The target is the transcription regulator AsnC/Lrp ligand binding domain-containing protein.

Target sequence, possibly one domain of the protein: MRKVWAYVFVTTREPQKVARSIRKIRGVVKADALFGTPDLIALVEGSDIANMDAVIDKISLVPKVQGTDSKVARWIQ

Starting nanobody, numbered sequentially rather than by an antibody scheme: EVQLVESGGGLVQPGGSLTLSCAASGFTASGHPAAWYRQAPGKKRELVAGITSDGYTNYMDSVKGRFTISRDNAKNSVYLQMNSLRAEDTAVYYCARLTRSRGGRRDHPHWGQGTLVTVSS

Backbone model:
Amino acid sequence: MRKVWAYVFVTTREPQKVARSIRKIRGVVKADALFGTPDLIALVEGSDIANMDAVIDKISLVPKVQGTDSKVARWIQ
Amino acid sequence: EVQLVESGGGLVQPGGSLTLSCAASGFTASGHPAAWYRQAPGKKRELVAGITSDGYTNYMDSVKGRFTISRDNAKNSVYLQMNSLRAEDTAVYYCARLTRSRGGRRDHPHWGQGTLVTVSS
């Protein structure tokens, strides 16, 4: 079964704390605080688009998240 | 157009309970995450509790075990049961629905006037 991925850019005033919280969500492969804007990036995987969207929704509900902007990755060889 | 109306606030003593309600109108919101935020005097608005369309819930640490978020999709409503209330829970409570804009952004697009909860002896 082929997985789908998205890069989720997160706006927060507390990127280190939020990254630790985001990493606990099932489906988040990694999360890193960034220098500059946006404040944080997460790599999200799902079994299909609907499952991936559910993971993104959970990121949106992490305390101190002000907003998210997701980009679904294309599978290109 | 989405409108969100919060209700159920009031004055309550420490240890008391309140149930907040948030009714959505203007379209069906059942496929979107919902959340309660609060803003205390002199503080920034903060997430209190959220619920996804598939039932995943999240709470800020200070309310976990005391507050329960739930939703009733047939009524387009979201609820916050608040038990064991403390003075620090005093704030204006706002509900939000997190809708997807073009380009995949999720912001907090709508806030009502909120409902005041005062916890005082």
């Amino acid at each position: 079964m082929r997985k789908v991925w998205a890069y989720v850019f997160v706006t927060t005033r507390e990127p280190q704390k939020v990254a630790r919280s985001i990493r606990k969500i099932r489906g988040v492969v990694k999360a890193d605080a960034l220098f500059g804007t946006p404040d944080l990036i997460a790599l999200v995987e799902g079994s299909d688009i609907a499952n991936m969207d559910a993971v993104i929704d959970k990121i949106s509900l992490v305390p101190k998240v002000q907003g998210t902007d997701s980009k679904v990755a294309r599978w290109i060889q | 157009e989405v409108q969100l109306v919060e209700s159920g606030g009031g004055l309550v003593q420490p240890g008391g309970s309140l149930t907040l309600s948030c009714a959505a109108s203007g379209f069906t919101a059942s496929g979107h995450p919902a959340a309660w935020y609060r803003q205390a005097p002199g503080k920034k608005r903060e997430l209190v509790a959220g619920i996804t369309s598939d039932g995943y819930t999240n709470y800020m640490d200070s309310v976990k075990g005391r507050f329960t978020i739930s939703r009733d999709n047939a009524k387009n409503s979201v609820y916050l049961q608040m038990n064991s209330l403390r003075a620090e829970d005093t704030a204006v409570y706002y509900c939000a629905r997190l809708t997807r804009s073009r380009g995949g952004r999720r912001d907090h697009p709508h806030w009502g006037q909120g409902t005041l909860v005062t916890v005082s002896s």

All structures and binding outcomes here are computed predictions, and none has been measured.

The first mutant puts tyrosine in place of Arg106 in the binder's CDR3, and it ranks about level with the starting design. The arginine has no consistent partner, while the tyrosine rests against target Asp69. That added contact brings no clear advantage, so the starting design remains the current lead.

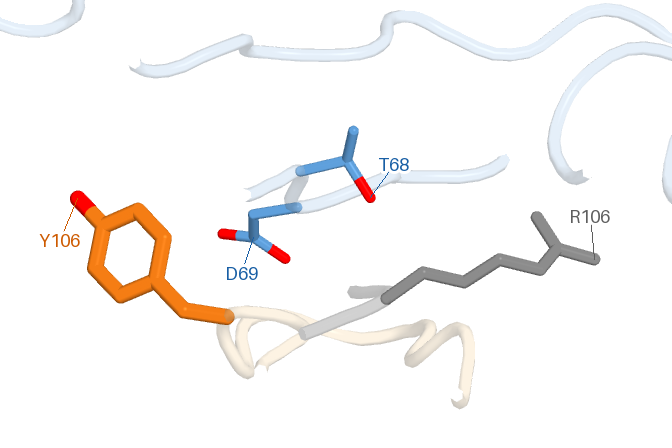
Tyrosine (orange) in place of Arg106 (gray) near target Thr68 and Asp69 (blue), with the old binder laid onto the new pose. Each close-up shows one of several predicted models, with close polar atoms joined by dashes; only those that persist from model to model count as bonds in the text.

With lysine in place of Tyr56 and glycine in place of Asn58, both in CDR2, the binder is predicted to bind far worse. In the current lead, Tyr56 lies against target Lys58, and Asn58 hydrogen-bonds to the backbone of target Leu61. The mutant cannot be placed reliably on the target. Lysine may repel the target's lysine, and glycine has no side chain to supply the hydrogen bond, but the effects cannot be separated.

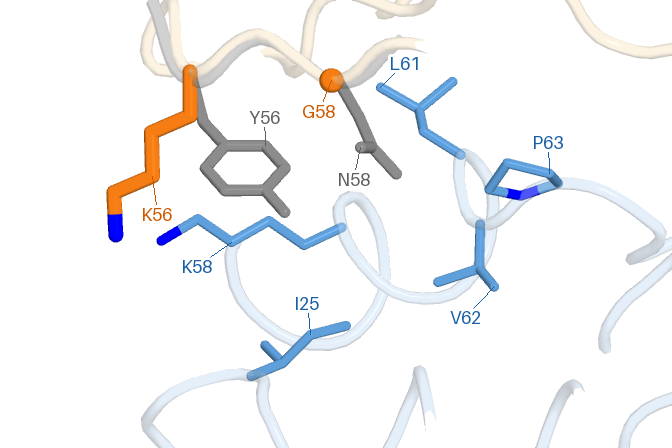
Lysine in place of Tyr56 and glycine in place of Asn58, overlaid on the earlier pose near target Lys58, Leu61 and Pro63.

Valine in place of Arg106 leaves computed binding essentially unchanged. The valine only grazes target Gly67 and Thr68. Elsewhere, binder Asp54 gains a salt bridge to target Lys58, while framework Leu47 loses contact with target Pro63. Position 106 seems to contribute little in this design, and arginine stays.

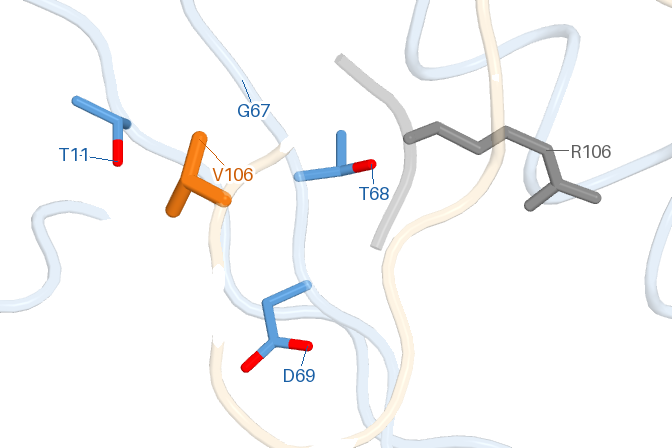
Valine in place of Arg106 near target Gly67, Thr68 and Asp69, with the old binder laid onto the new pose.

Arginine in place of Tyr56 makes the modelled interaction much weaker, and no dependable pose emerges. This time position 56 changes alone. A tyrosine ring can lie along the hydrocarbon stretch of target Lys58, whereas arginine, like the earlier lysine, probably brings an unfavorable positive charge beside it.

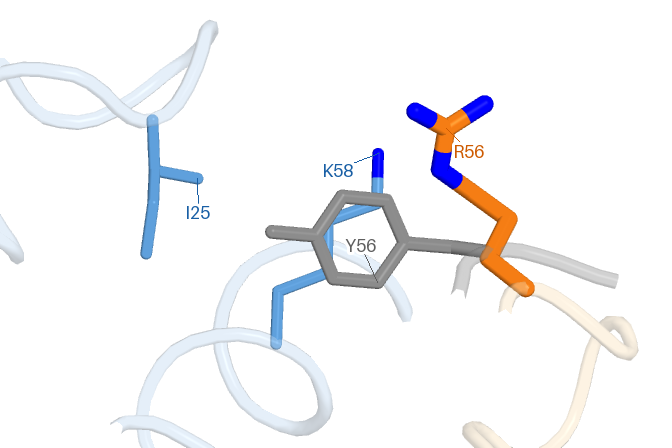
Arginine in place of Tyr56, with target Ile25 and Lys58.

Arginine in place of Pro109, in CDR3, is predicted to bind better. Proline makes no lasting contact, but arginine hydrogen-bonds to the backbone of target Ser60 and Gln66. Its long side chain ends in hydrogen-bond donors, which likely suit the backbone carbonyls there. Binder Arg105 also gains a salt bridge to target Asp53, along with packing and hydrogen bonding at target Ser70. This mutant becomes the current lead.

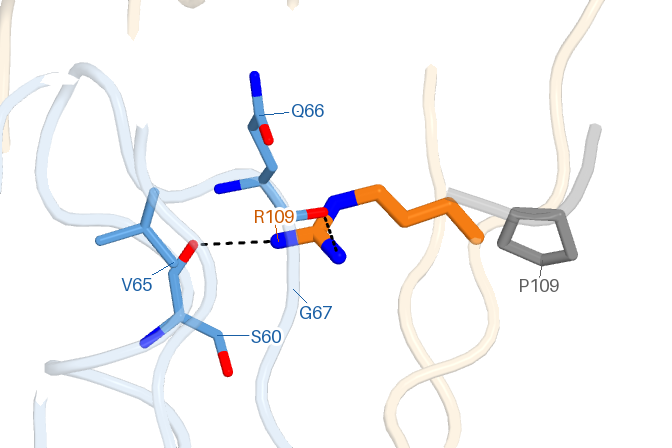
Arginine in place of Pro109, with target Ser60, Val65, Gln66 and Gly67.

With leucine in place of Asp107, also in CDR3, computed binding goes up. The aspartate hydrogen-bonds to target Ser60 and Thr68. Leucine gives up those side-chain bonds, keeps the backbone-to-backbone bond with Thr68, and nestles against Ser60, Gly67 and Thr68. A plausible reading is that a nonpolar group is cheaper to bury here than a charge. Binder Arg109 meanwhile trades the backbone of target Ser60 for that of Val65. The mutation is carried forward.

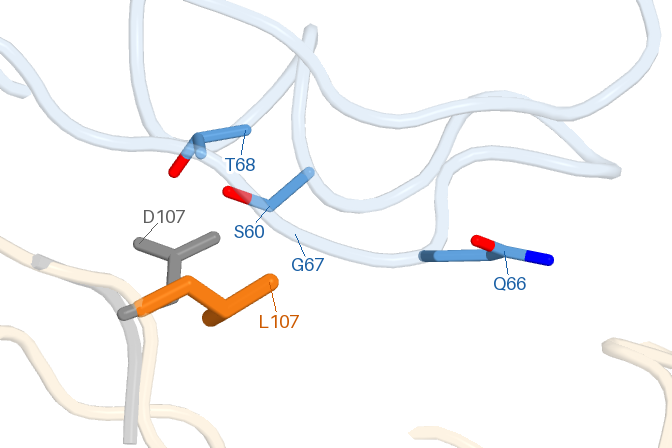
Leucine in place of Asp107, with target Ser60, Gly67 and Thr68.

The mutant with phenylalanine in place of Leu107 ranks far lower than the current lead. The ring still touches target Ser60, Gly67 and Thr68, but the backbone bond to Thr68 disappears, as does a hydrogen bond from binder Arg105 to target Ser70. The bulkier side chain may pry CDR3 away from the target strand.

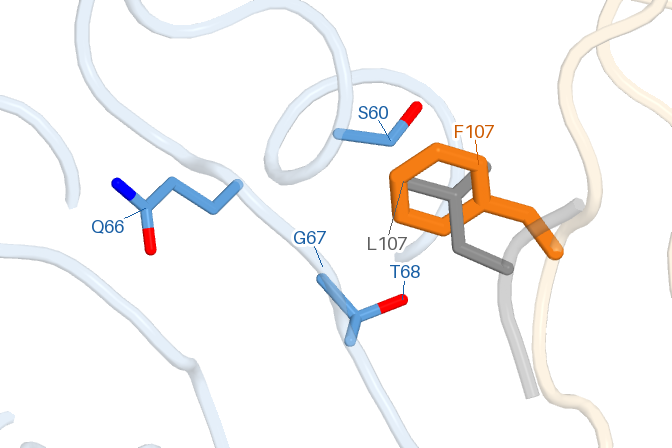
Phenylalanine in place of Leu107, with target Ser60, Gly67 and Thr68.

Asparagine in place of Arg105, together with methionine in place of Arg109, sends computed binding sharply down. Asn105 keeps the backbone pairing with target Ser70 but loses the salt bridge to Asp53 and the side-chain contacts with Ser70 and Val72. Methionine cannot replace arginine's hydrogen bonds to target Val65 and Gln66, and it finds no stable partner. Binder Leu107 also loses some packing. Either mutation, or both, could account for the drop.

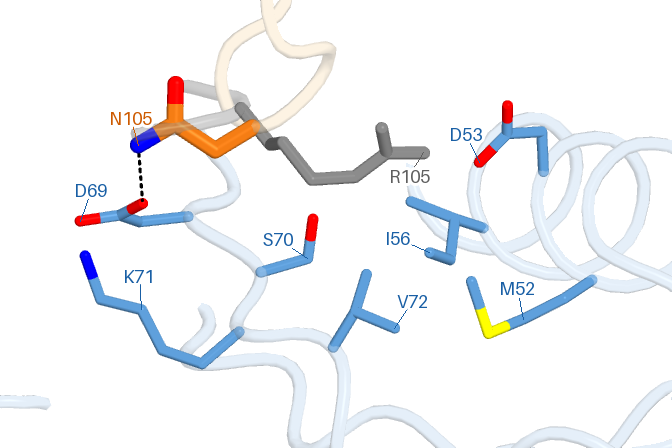
Asparagine in place of Arg105, with target Asp53, Ile56, Ser70 and Val72.

Isoleucine in place of Thr52 in CDR2 and valine in place of Gly104 in CDR3 leave the ranking about the same. Ile52 keeps the contact with target Asp57 and also reaches Lys58. Val104, like the glycine, only skims target Asp69, Ser70 and Lys71. Binder Asp54 gains a salt bridge to target Lys58, while binder Arg106 loses the packing it now has against target Asp69. These changes may offset each other, and neither mutation is kept.

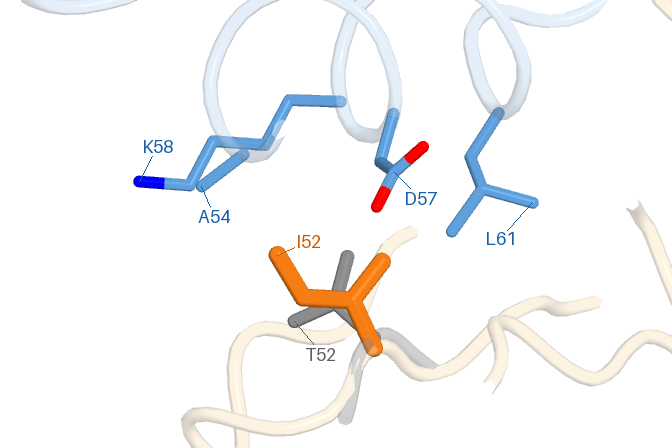
Isoleucine in place of Thr52, with target Asp57, Lys58 and Leu61.

Threonine in place of Asp54, in CDR2, makes no appreciable difference to predicted binding. Neither residue engages the target consistently in this comparison, which suggests that the aspartate's salt bridge in some other mutants is dispensable. The current lead is unchanged.

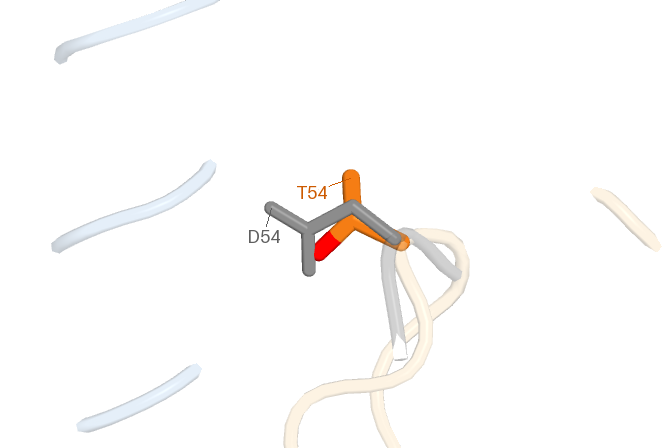
Threonine in place of Asp54, with no target residue close enough to be drawn.

The binder with tyrosine in place of Arg106 and tyrosine in place of Leu107 is predicted to bind much more weakly. In the current lead, Arg106 forms a salt bridge with target Asp69, whereas Tyr106 merely brushes Thr68. Tyr107 retains only the packing against target Ser60, losing the backbone bond to Thr68. Binder Arg105 loses hydrogen bonds to target Ser70, whose backbone now pairs with binder Gly104. The phenylalanine result points to the ring at 107 as a likely cause, though the lost salt bridge may contribute.

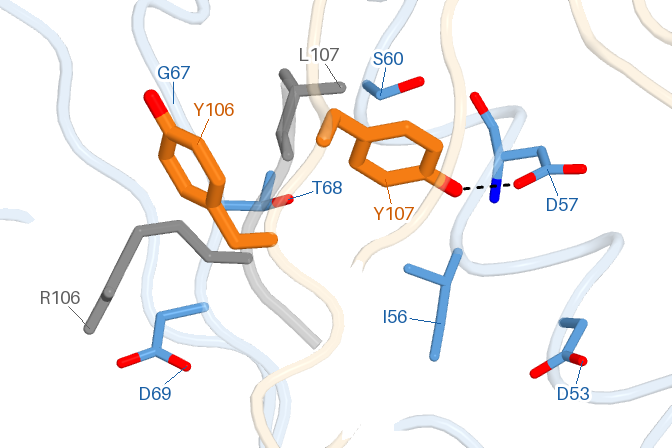
Tyrosine in place of both Arg106 and Leu107, with target Ser60, Gly67, Thr68 and Asp69.

With isoleucine in place of Leu107, the modelled interaction gets weaker. The backbone bond to target Thr68 survives, but the packing against Ser60, Gly67 and Thr68 does not, and binder Arg109 lets go of target Val65. Isoleucine matches leucine in size but branches closer to the backbone, so shape appears to matter here as well as hydrophobicity.

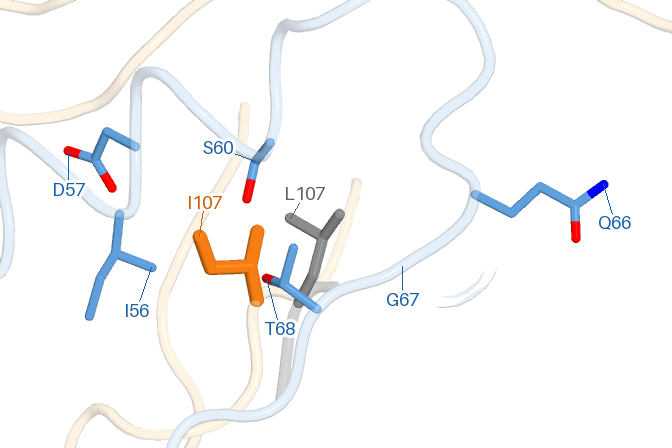
Isoleucine in place of Leu107, with target Ser60, Gly67 and Thr68.

In CDR1, valine in place of Ala29 and threonine in place of Pro33 give a mutant that ranks higher. Position 29 has no persistent target contact before or after. At position 33, proline leans on target Asp57, whereas threonine leans on Leu61, a turn further along the helix. Binder Arg105 and Leu107 lose their packing against target Val72 and Gly67, respectively. These contacts do not clearly explain the gain, and neither mutation is tested alone. Both enter the current lead.

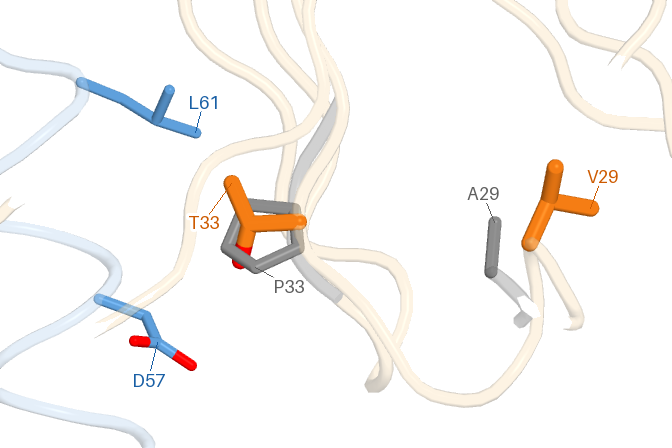
Valine in place of Ala29 and threonine in place of Pro33, with target Asp57 and Leu61.

Serine in place of Leu107 is predicted to bind worse. Serine keeps the packing and backbone pairing with target Thr68 and adds a hydrogen bond to that residue's backbone, but it no longer reaches Ser60. Binder Arg105 loses a hydrogen bond to target Ser70, and Arg109 loses its bond to target Val65. New polar contacts here and elsewhere apparently do not make up for leucine's fit.

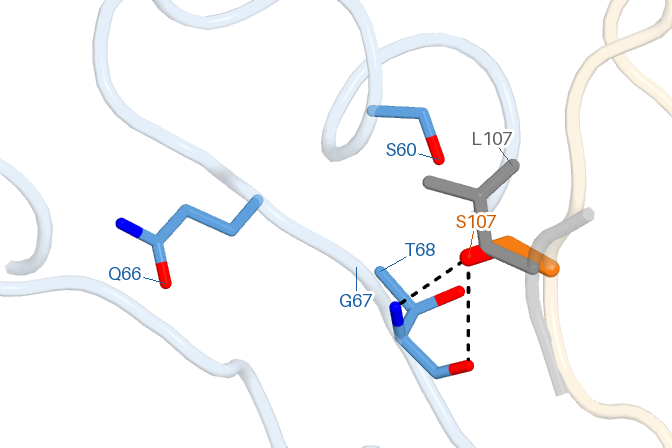
Serine in place of Leu107, with target Ser60, Gly67 and Thr68.

With aspartate in place of Gly50 in CDR2 and lysine in place of Arg109, computed binding goes down steeply. Asp50 presses against target Leu61, which glycine hardly reaches. Lys109 bonds to the backbone of target Ser60 instead of Val65 and Gln66. The whole pose shifts, and binder Leu47 and Thr52 come off target Pro63 and Asp57. A charge against leucine may be costly, and lysine may be a poor substitute for arginine's broader tip, but this mutant cannot distinguish the two.

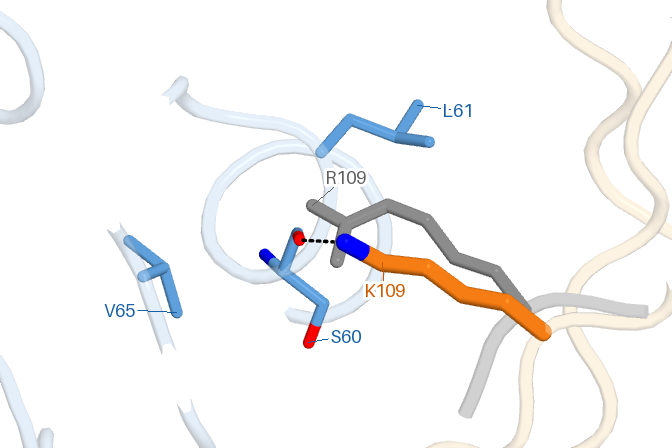
Lysine in place of Arg109 near target Ser60, Leu61 and Val65, with the old binder laid onto the new pose.

The mutant carrying threonine in place of Tyr56 and tyrosine in place of Arg105 ranks lower. Thr56 still touches target Lys58, though with a smaller side chain. Tyr105 keeps the backbone pairing with target Ser70 and spreads over Asp53, Ile56, Ser70 and Val72, but the salt bridge to Asp53 becomes an ordinary hydrogen bond, and the other hydrogen bonds to Ser70 go. Those polar losses, the missing ring at 56, or both may outweigh the wider packing.

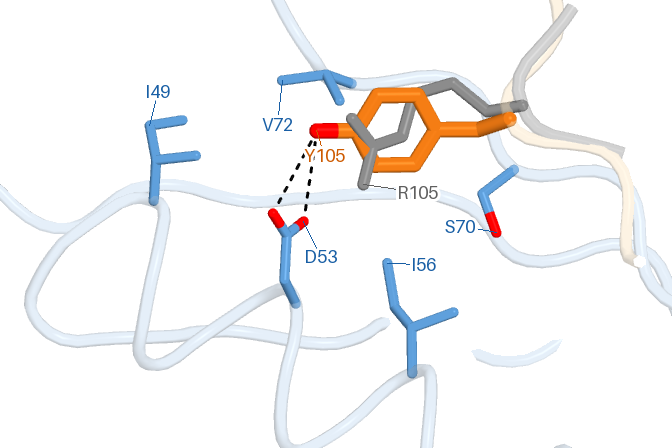
Tyrosine in place of Arg105, with target Asp53, Ile56, Ser70 and Val72.

Serine in place of Arg109 makes the modelled interaction far weaker. Serine appears too short to reach the backbone of target Val65 and Gln66, and it holds no other contact. The losses extend further: binder Arg105 gives up its salt bridge to target Asp53 and its backbone pairing with Ser70, and binder Leu47 leaves target Pro63. This suggests that Arg109 helps position the rest of CDR3.

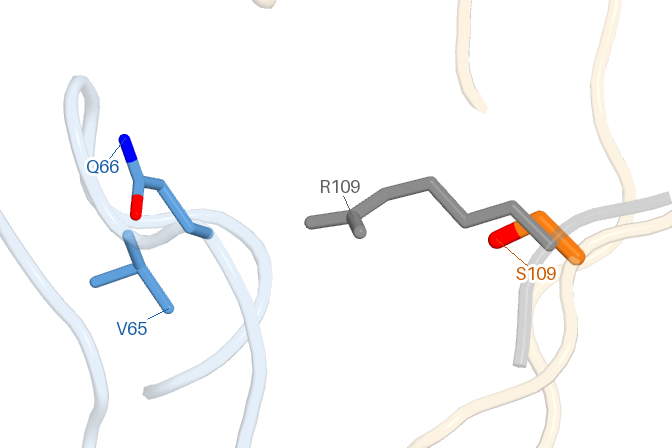
Serine in place of Arg109, with target Val65 and Gln66.

The best design overall has valine in place of Ala29, threonine in place of Pro33, leucine in place of Asp107 and arginine in place of Pro109. It is predicted to bind far better than the starting nanobody, and its interface is modelled with confidence.

Final sequence: EVQLVESGGGLVQPGGSLTLSCAASGFTVSGHTAAWYRQAPGKKRELVAGITSDGYTNYMDSVKGRFTISRDNAKNSVYLQMNSLRAEDTAVYYCARLTRSRGGRRLHRHWGQGTLVTVSS

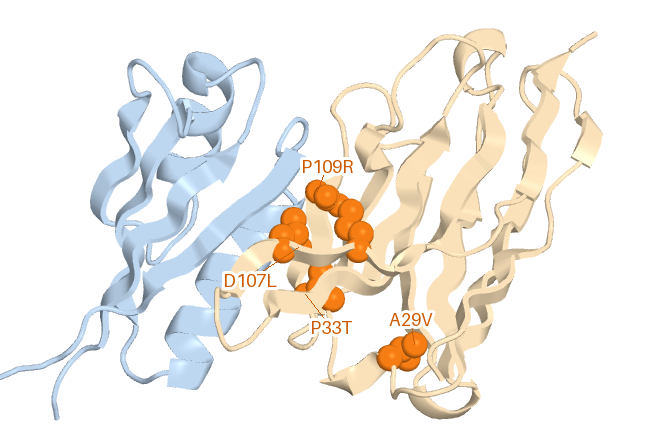
The whole final complex, with the target pale blue, the binder pale orange and the side chains that differ from the start as orange spheres.

The predictions favor a CDR3 that pairs its backbone with the target strand at Thr68 and Ser70. The clearest preferences are arginine at binder position 109, donating hydrogen bonds to the backbone of target Val65 and Gln66, and leucine at 107, fitting against target Ser60 and Thr68. Arg105 and Arg100 supply positive charge to the target's acidic helix face at Asp53 and Asp57, although the former is only replaced alongside other mutations and the latter is never varied.

Further along that helix, the predictions favor Tyr56 against target Lys58. Binder Thr33, Leu47 and Asn58 surround target Leu61 with uncharged side chains, though their separate contributions are unknown, and Thr33 is supported only in combination with Val29. Binder positions 52, 54 and 104 tolerate the mutations tried, as does 106 in the starting design.

For predicted binding, the things to avoid are a positive charge at 56, a short side chain at 109, and an aromatic, beta-branched, small polar or acidic residue at 107. Added contacts elsewhere do not appear to compensate for disturbing the backbone pairing between CDR3 and the target strand.